User: The target is an acyl carrier protein from Actinomycetes.

Target sequence: MSTEPTEAPARDEVESTVHRLLAEILYVEPEEVDLETGFIDLGLDSILAVEYVAQLKSELGVSETIEELHDLGTPRALVDHILAESAAA

Starting binder sequence: SRRRFTAAEVRTLFRWNGFELEEDDDEEFIEEGAEILEEAAERLEEAESDEERRRIVDEFRRRFDELIARYAQ

Structure prediction before any mutation:
């Protein structure tokens, strides 16, 4: 007997999207983006952050702000935050 | 639809670059930063391709970096 958990996005989906969009915004290969490396250290600057937040909203339906992105600091923290907000809903 | 940027948002973007703005002392930089971001948002809304968006982002990144450099002087 199997039960399908279907309401919130899976960690794999959120992680893959966060990772891919970041590589696309930074114009690098996905292998160059380490989710544990800080956004600033990866080369995400203030203007790119504006576009990145917009793409996250478009693809994941999330409403992250530039301030939240700054405070979270790393792509891993962003993934965890998105999943935590989805679970709390 | 014209996006407006708040002083808090501009301060966050300066902080992203390692600088702490003071609202009362740095009004000129806050206003200029908001203008750059508002122009970028308008141009990006009008953009028709990913290549055009990239050129717009690169142009406005350069303008914001110049603003940061003047602040750091």
């Amino acid at each position: 007997m199997s039960t399908e958990p279907t309401e919130a996005p899976a960690r794999d989906e959120v992680e893959s999207t966060v990772h891919r969009l970041l590589a696309e915004i930074l114009y690098v290969e996905p292998e160059e983006v380490d989710l544990e490396t800080g956004f600033i250290d990866l080369g995400l600057d203030s203007i790119l952050a504006v576009e990145y937040v917009a793409q996250l909203k478009s693809e994941l339906g999330v409403s992250e702000t530039i301030e939240e992105l700054h405070d979270l600091g790393t792509p891993r923290a962003l993934v965890d935050h998105i999943l935590a907000e989805s679970a709390a809903a | 639809s014209r996006r407006r940027f708040t002083a808090a948002e501009v301060r966050t973007l300066f902080r992203w670059n390692g600088f702490e703005l003071e609202e009362d002392d740095d009004e000129e930089f806050i206003e200029e930063g908001a203008e750059i971001l508002e122009e970028a948002a308008e141009r990006l809304e009008e953009a028709e391709s990913d290549e055009e968006r990239r050129r717009i982002v690169d142009e406005f990144r350069r303008r914001f970096d110049e603003l940061i450099a003047r602040y750091a002087q």

Reply: All structures and binding effects here are a model's predictions, presumably reasonable guesses but not measurements.

User: The first trial changes the binder's threonine 12 to histidine and arginine 61 to tyrosine. Thr12, in helix 1, packs against target Ile66, Glu67 and His70; Arg61, in helix 3, touches target Ile47 and forms a salt bridge with Asp45. Could this cost the binder some grip?

Reply: Yes, the predicted grip loosens, and the model cannot place the binder reliably. Crowding at 12 or the missing charge at 61 could be responsible. The starting design remains the baseline.

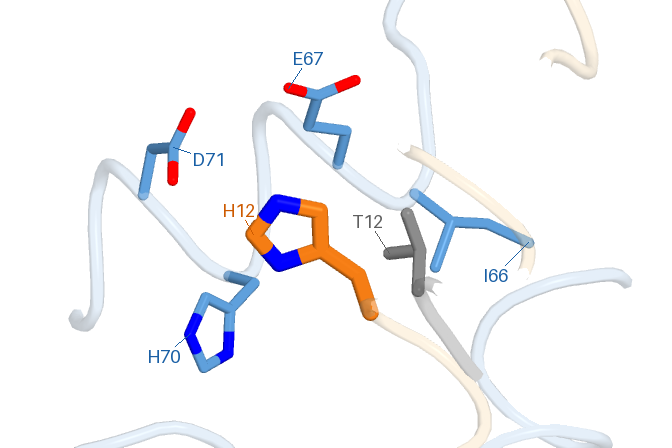
Threonine 12 to histidine beside target Ile66, Glu67 and His70, with the old side chain gray, the new one orange and target residues blue. The close-ups each come from a single predicted structure, whose polar contacts are dashed; some don't hold up in repeat predictions, and the text doesn't count them.

User: Binder Asn17, in helix 1, grazes target Ser46. Is asparagine 17 to aspartate a gain, a loss or neutral?

Reply: A large predicted gain, and the new baseline. Asp17 hydrogen-bonds to both the side chain and backbone of Ser46, probably because a carboxylate is a stronger acceptor than an amide. Binder Arg61 also bonds to Ser46, and binder Leu13 reaches target Val50.

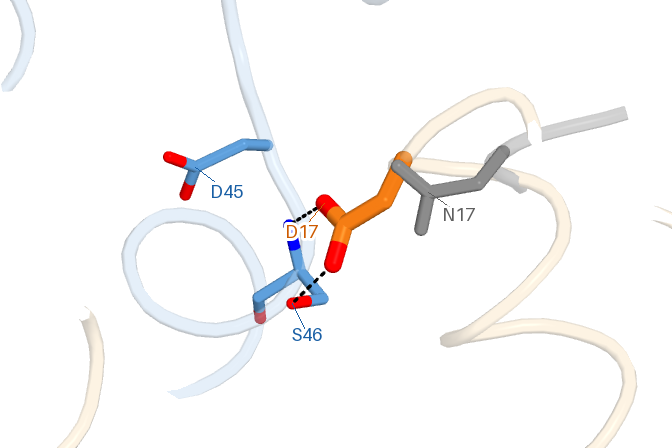
Asparagine 17 to aspartate, with target Asp45 and Ser46.

User: Binder Trp16, in helix 1, covers target Ile40, Leu44, Asp45, Ser46, Ala49, Leu69 and His70. True or false: tryptophan 16 to isoleucine changes binding very little.

Reply: False; predicted binding improves, so Ile16 joins the baseline. It touches only Asp45 and His70, but the backbone of binder Leu13 now hydrogen-bonds to target Ser46, and binder Arg15 meets His70. Binder Arg61 lets go of Ser46, and binder Phe64 of target Ile47. Removing the bulky ring may let helix 1 settle better.

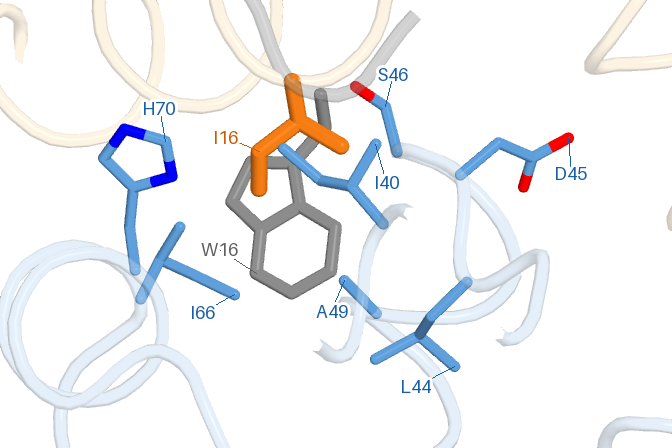
Tryptophan 16 to isoleucine, with target Ile40, Leu44, Asp45, Ser46 and His70.

User: Binder Arg61 still pairs with target Asp45. Could arginine 61 to leucine weaken the hold?

Reply: Yes, the predicted hold weakens sharply, leaving no dependable placement. Leucine cannot form a salt bridge, which suggests this charge pair anchors helix 3.

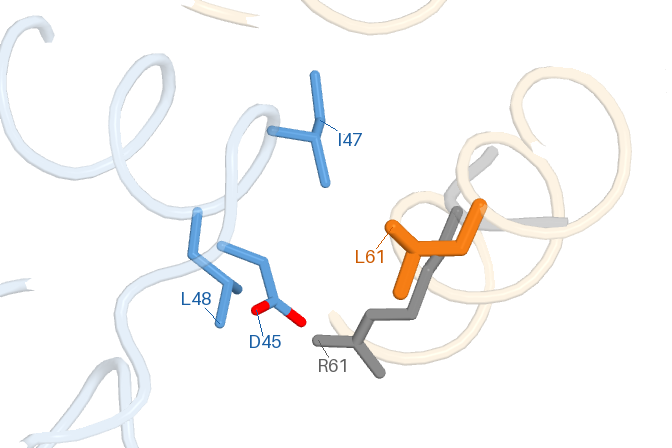
Arginine 61 to leucine, with target Asp45, Ile47 and Leu48.

User: Next come phenylalanine 5 to leucine, isoleucine 16 to glutamine and alanine 41 to lysine. The binder's loop residue Phe5 rests on target Val50, which Ala41 in helix 2 brushes; Ile16 touches target Asp45 and His70. Gain, loss or neutral?

Reply: A large predicted loss, with the binding arrangement left uncertain. Shrinking or adding polarity to these nonpolar contacts may hurt, but no single substitution can be blamed.

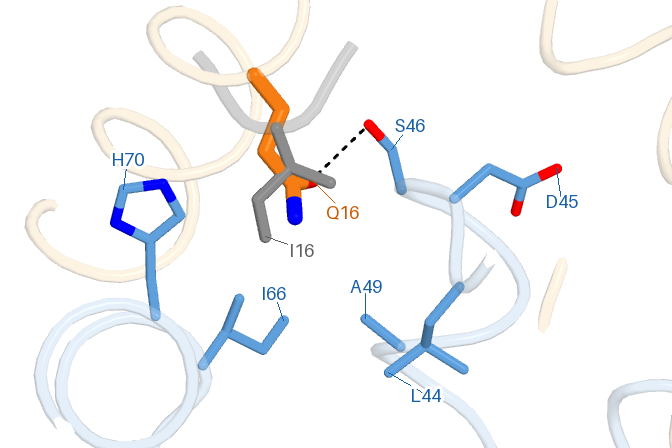
Isoleucine 16 to glutamine, with target Asp45, Ser46 and His70.

User: Consider the binder's arginine 3 to lysine, isoleucine 16 to leucine and leucine 37 to isoleucine. Arg3, in the opening loop, skims target Ile66; Ile16 meets Asp45 and His70; Leu37, in helix 2, skims Ile47 and Val50. True or false: binding barely changes.

Reply: False; predicted binding deteriorates greatly. Lys3 has no lasting contact, Leu16 shifts to target Ile40 and Ser46, and Ile37 packs on Val50. Binder Leu13 loses its backbone bond to Ser46. Shape seems to matter even among similar side chains, though the individual effects cannot be separated.

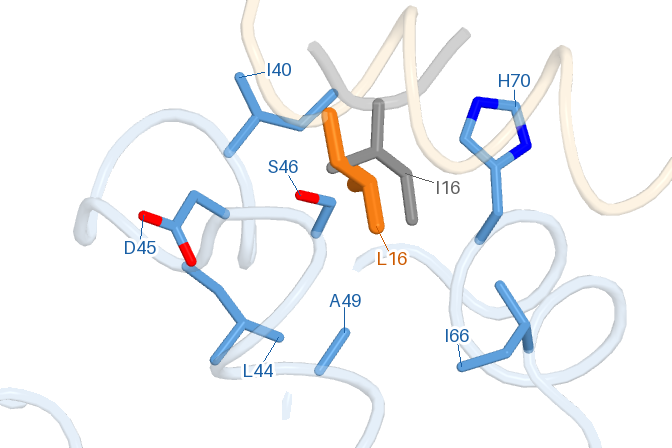
Isoleucine 16 to leucine, with target Ile40, Asp45, Ser46 and His70.

User: Binder Arg3 only grazes target Ile66. Could arginine 3 to tyrosine cost some grip?

Reply: Yes, the modelled grip loosens. Tyr3 brushes target Ala54 and Lys57 instead; such faint contacts do little to explain the loss.

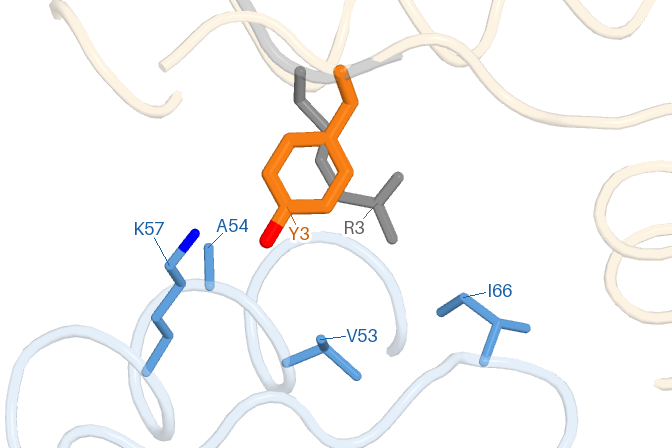
Arginine 3 to tyrosine, with target Ala54, Lys57 and Ile66.

User: Binder Arg15, in helix 1, lies against target His70. How would you label arginine 15 to tyrosine?

Reply: A large predicted loss. Tyr15 still touches His70, but target Ser46 loses both its bond to binder Leu13's backbone and its packing with binder Phe64. The stiff ring may nudge the binder out of position.

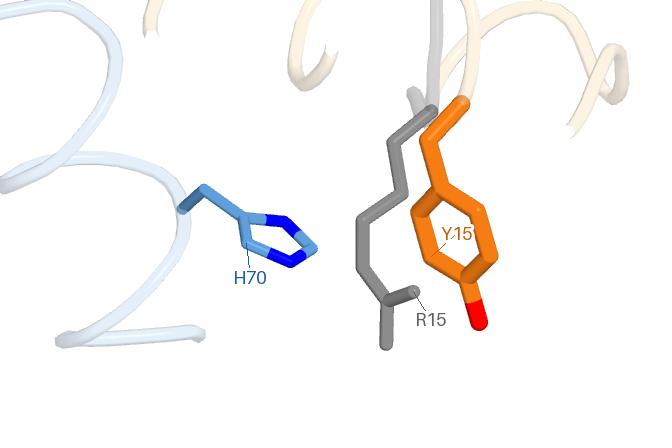
Arginine 15 to tyrosine, with target His70.

User: Binder Phe5 packs on target Val50, and binder Arg61 pairs with target Asp45. True or false: phenylalanine 5 to glutamine with arginine 61 to asparagine makes little difference.

Reply: False; predicted binding falls steeply, and no reliable complex emerges. Losing the salt bridge could suffice, as the leucine trial suggests, so Phe5's share is unknown.

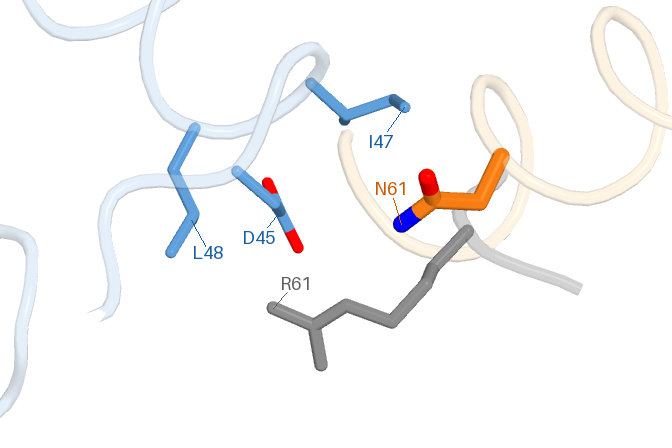
Arginine 61 to asparagine, with target Asp45, Ile47 and Leu48.

User: Binder Glu9, in helix 1, lightly touches target Thr65, Ile66 and Glu67. Could glutamate 9 to asparagine loosen the grip?

Reply: Yes, greatly, in a prediction that no longer places the binder with confidence. Those light contacts don't explain it; perhaps asparagine, a poor helix former, unsettles helix 1.

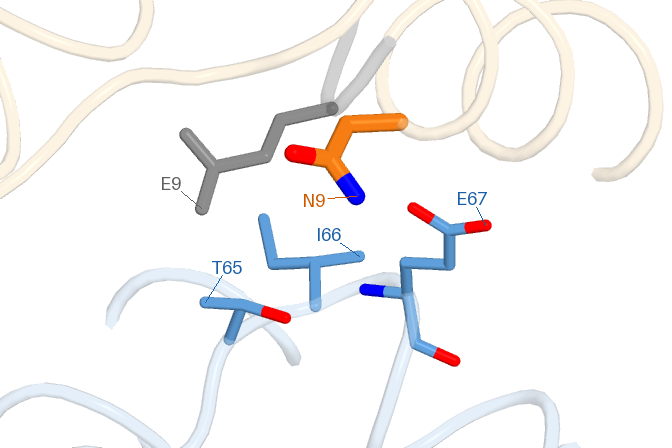
Glutamate 9 to asparagine, with target Thr65, Ile66 and Glu67.

User: Now take alanine 8 to serine with arginine 43 to alanine. Binder Ala8, in helix 1, grazes target Glu67, while Arg43, in helix 2, has no stable contact. Gain, loss or neutral?

Reply: A predicted gain, and both enter the baseline. Ser8 hydrogen-bonds to Glu67, as does the backbone of binder Glu9, despite the two glutamates' like charges lying close. Ala43 stays unengaged. The new bonds plausibly help, though neither substitution appears alone.

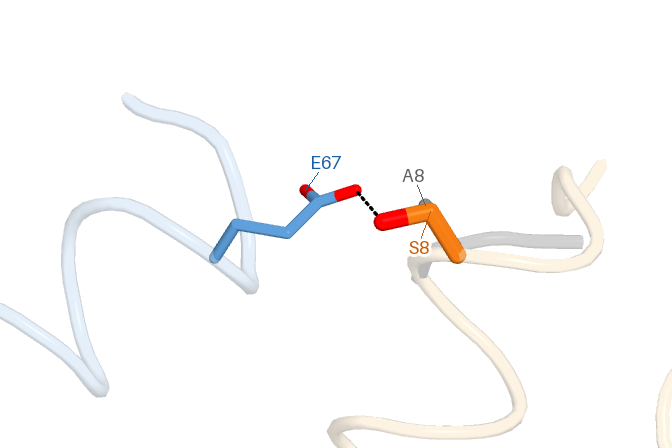
Alanine 8 to serine, with target Glu67.

User: This trial combines the binder's glutamate 42 to alanine, glutamate 48 to arginine and aspartate 50 to glutamate. Glu42 in helix 2 and Glu48 in a loop lack steady contacts; Asp50, in helix 3, has a backbone hydrogen bond with target Tyr27. True or false: binding changes very little.

Reply: False; predicted binding improves, and all three join the baseline. Glu50 packs against Tyr27 in place of that bond, while Ala42 and Arg48 make no lasting contact. The longer side chain may help, as may reduced negative charge near an acidic target.

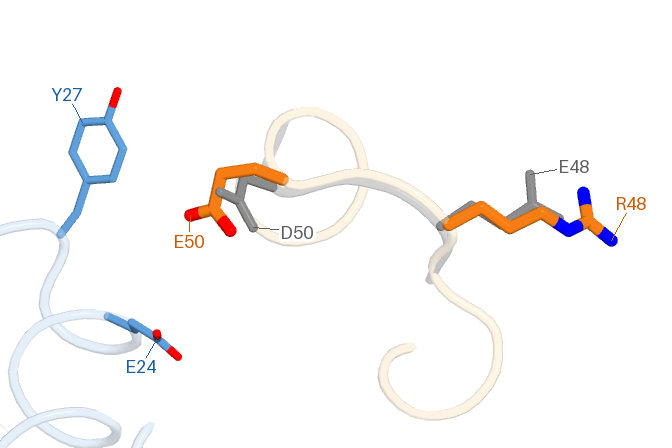
Aspartate 50 to glutamate and glutamate 48 to arginine, with target Glu24 and Tyr27.

User: Binder Phe64, in helix 3, rests on target Ser46. Could phenylalanine 64 to glutamate cost some grip?

Reply: Yes, the predicted grip loosens. Glu64 hydrogen-bonds to Ser46 and touches target Ile47, but binder Leu13's backbone bond to Ser46 disappears. The carboxylate may compete for that serine while giving up the ring's nonpolar cover.

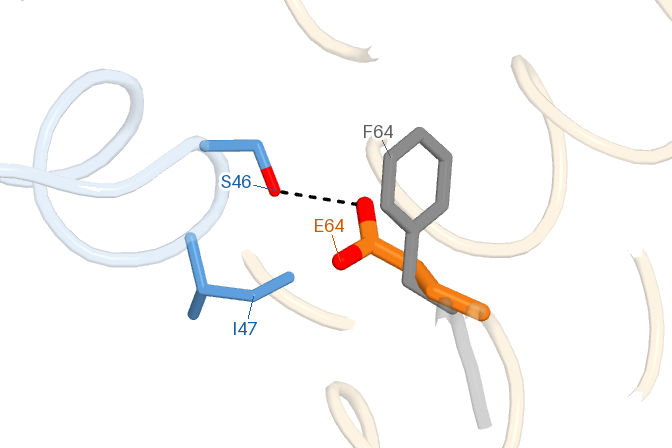
Phenylalanine 64 to glutamate, with target Ser46 and Ile47.

User: Binder Glu31, in helix 2, has no steady target contact. How would you label glutamate 31 to arginine?

Reply: Neutral in the prediction, so the baseline stands. Arg31 is also out of reach, which probably makes the charge reversal harmless.

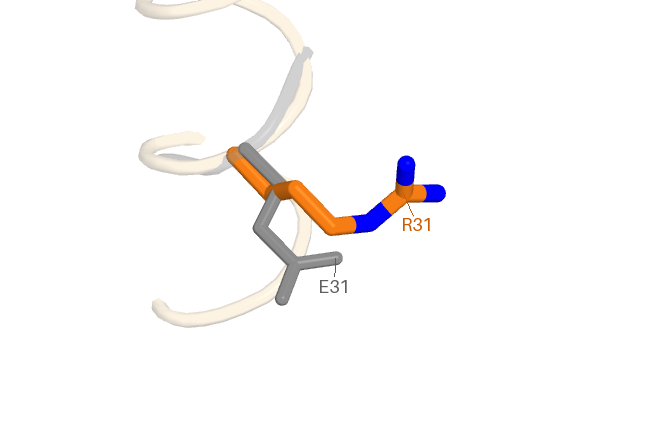
Glutamate 31 to arginine, with no target residue close enough to draw.

User: Binder Glu35, a turn further along, also lacks a contact. True or false: glutamate 35 to arginine hardly changes binding.

Reply: True, as predicted, and the baseline stays. Arg35 finds no partner; adding positive charge evidently isn't enough by itself.

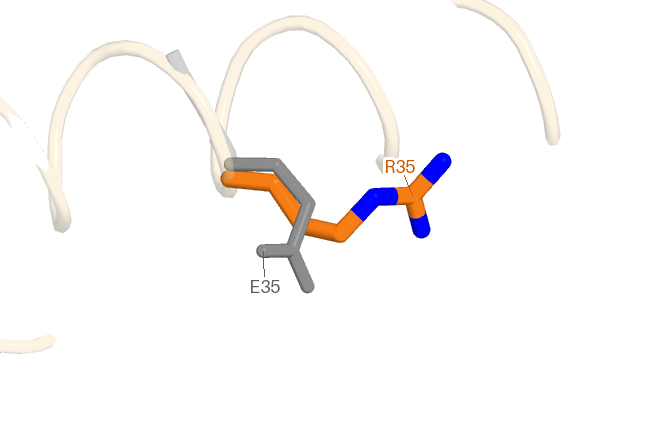
Glutamate 35 to arginine, with no target residue nearby.

User: Binder Glu22 sits in a loop, clear of the target. Could glutamate 22 to lysine weaken the hold?

Reply: No, the modelled hold stays about the same, probably because Lys22 is equally unengaged. It is not carried forward.

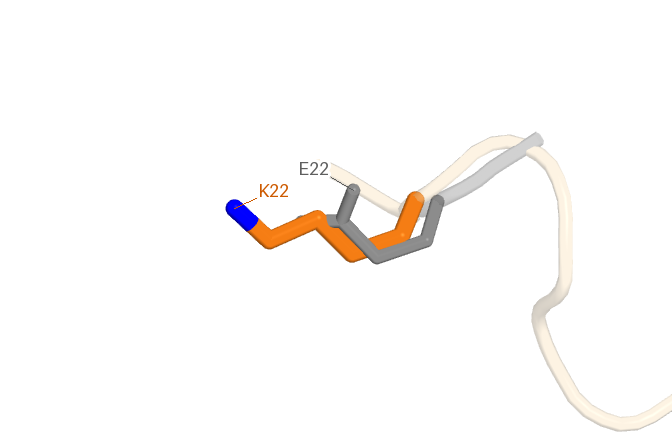
Glutamate 22 to lysine, with no target residue nearby.

User: Binder Ala7, in helix 1, makes no lasting target contact. Is alanine 7 to glutamate a gain, a loss or neutral?

Reply: Predicted to be neutral, leaving the baseline unchanged. Glu7 likewise engages nothing on the target.

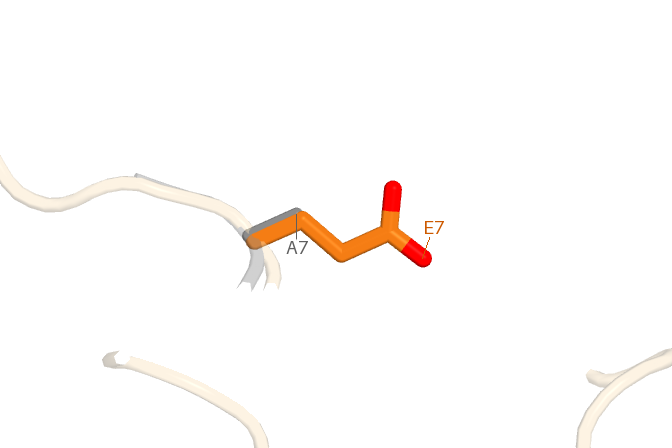
Alanine 7 to glutamate, with no target residue nearby.

User: Which design is best overall?

Reply: The baseline carrying Ser8, Ile16, Asp17, Ala42, Ala43, Arg48 and Glu50. It is predicted to bind far better than the start, with a confidently modelled interface.

Final binder sequence: SRRRFTASEVRTLFRIDGFELEEDDDEEFIEEGAEILEEAAAALEEARSEEERRRIVDEFRRRFDELIARYAQ

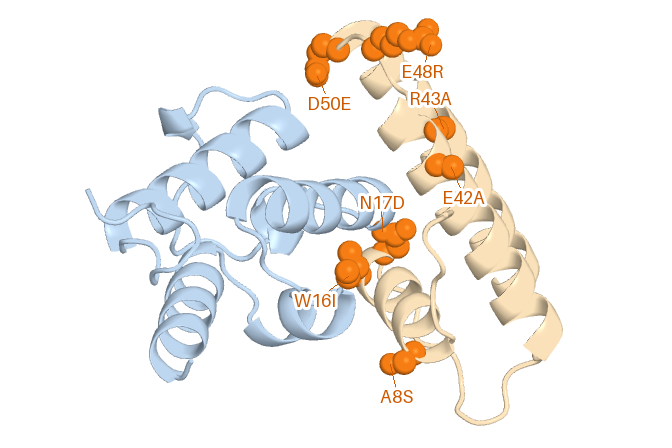
The whole final complex, with the target pale blue, the binder pale orange and side chains that differ from the start as orange spheres.

User: What does this target want from a binder?

Reply: The predictions favor a polar anchor at target Asp45 and Ser46: binder Arg61 for the salt bridge, Asp17 to accept hydrogen bonds, and Leu13's backbone bonded to the serine. Around it, they favor isoleucine over tryptophan at binder position 16, an aromatic ring at 64, and keeping Arg3, Glu9 and Arg15. Binder Ser8 against target Glu67 and binder Glu50 against target Tyr27 look useful, though each arrives with other substitutions.

The final model also has nonpolar packing from binder Phe5 and Leu13 on target Val50, and binder Val57 and Phe60 on target Ile47. Binder Thr12 lies against target Ile66 and His70, binder Arg53 pairs with target Glu51, and binder Arg54 bonds to target Tyr27. None of these positions is varied alone.

The predictions argue against removing the positive charge at 61, putting tyrosine at 3 or 15, or adding a contact that displaces Leu13's bond to target Ser46. Single charge changes away from the interface offer no predicted benefit.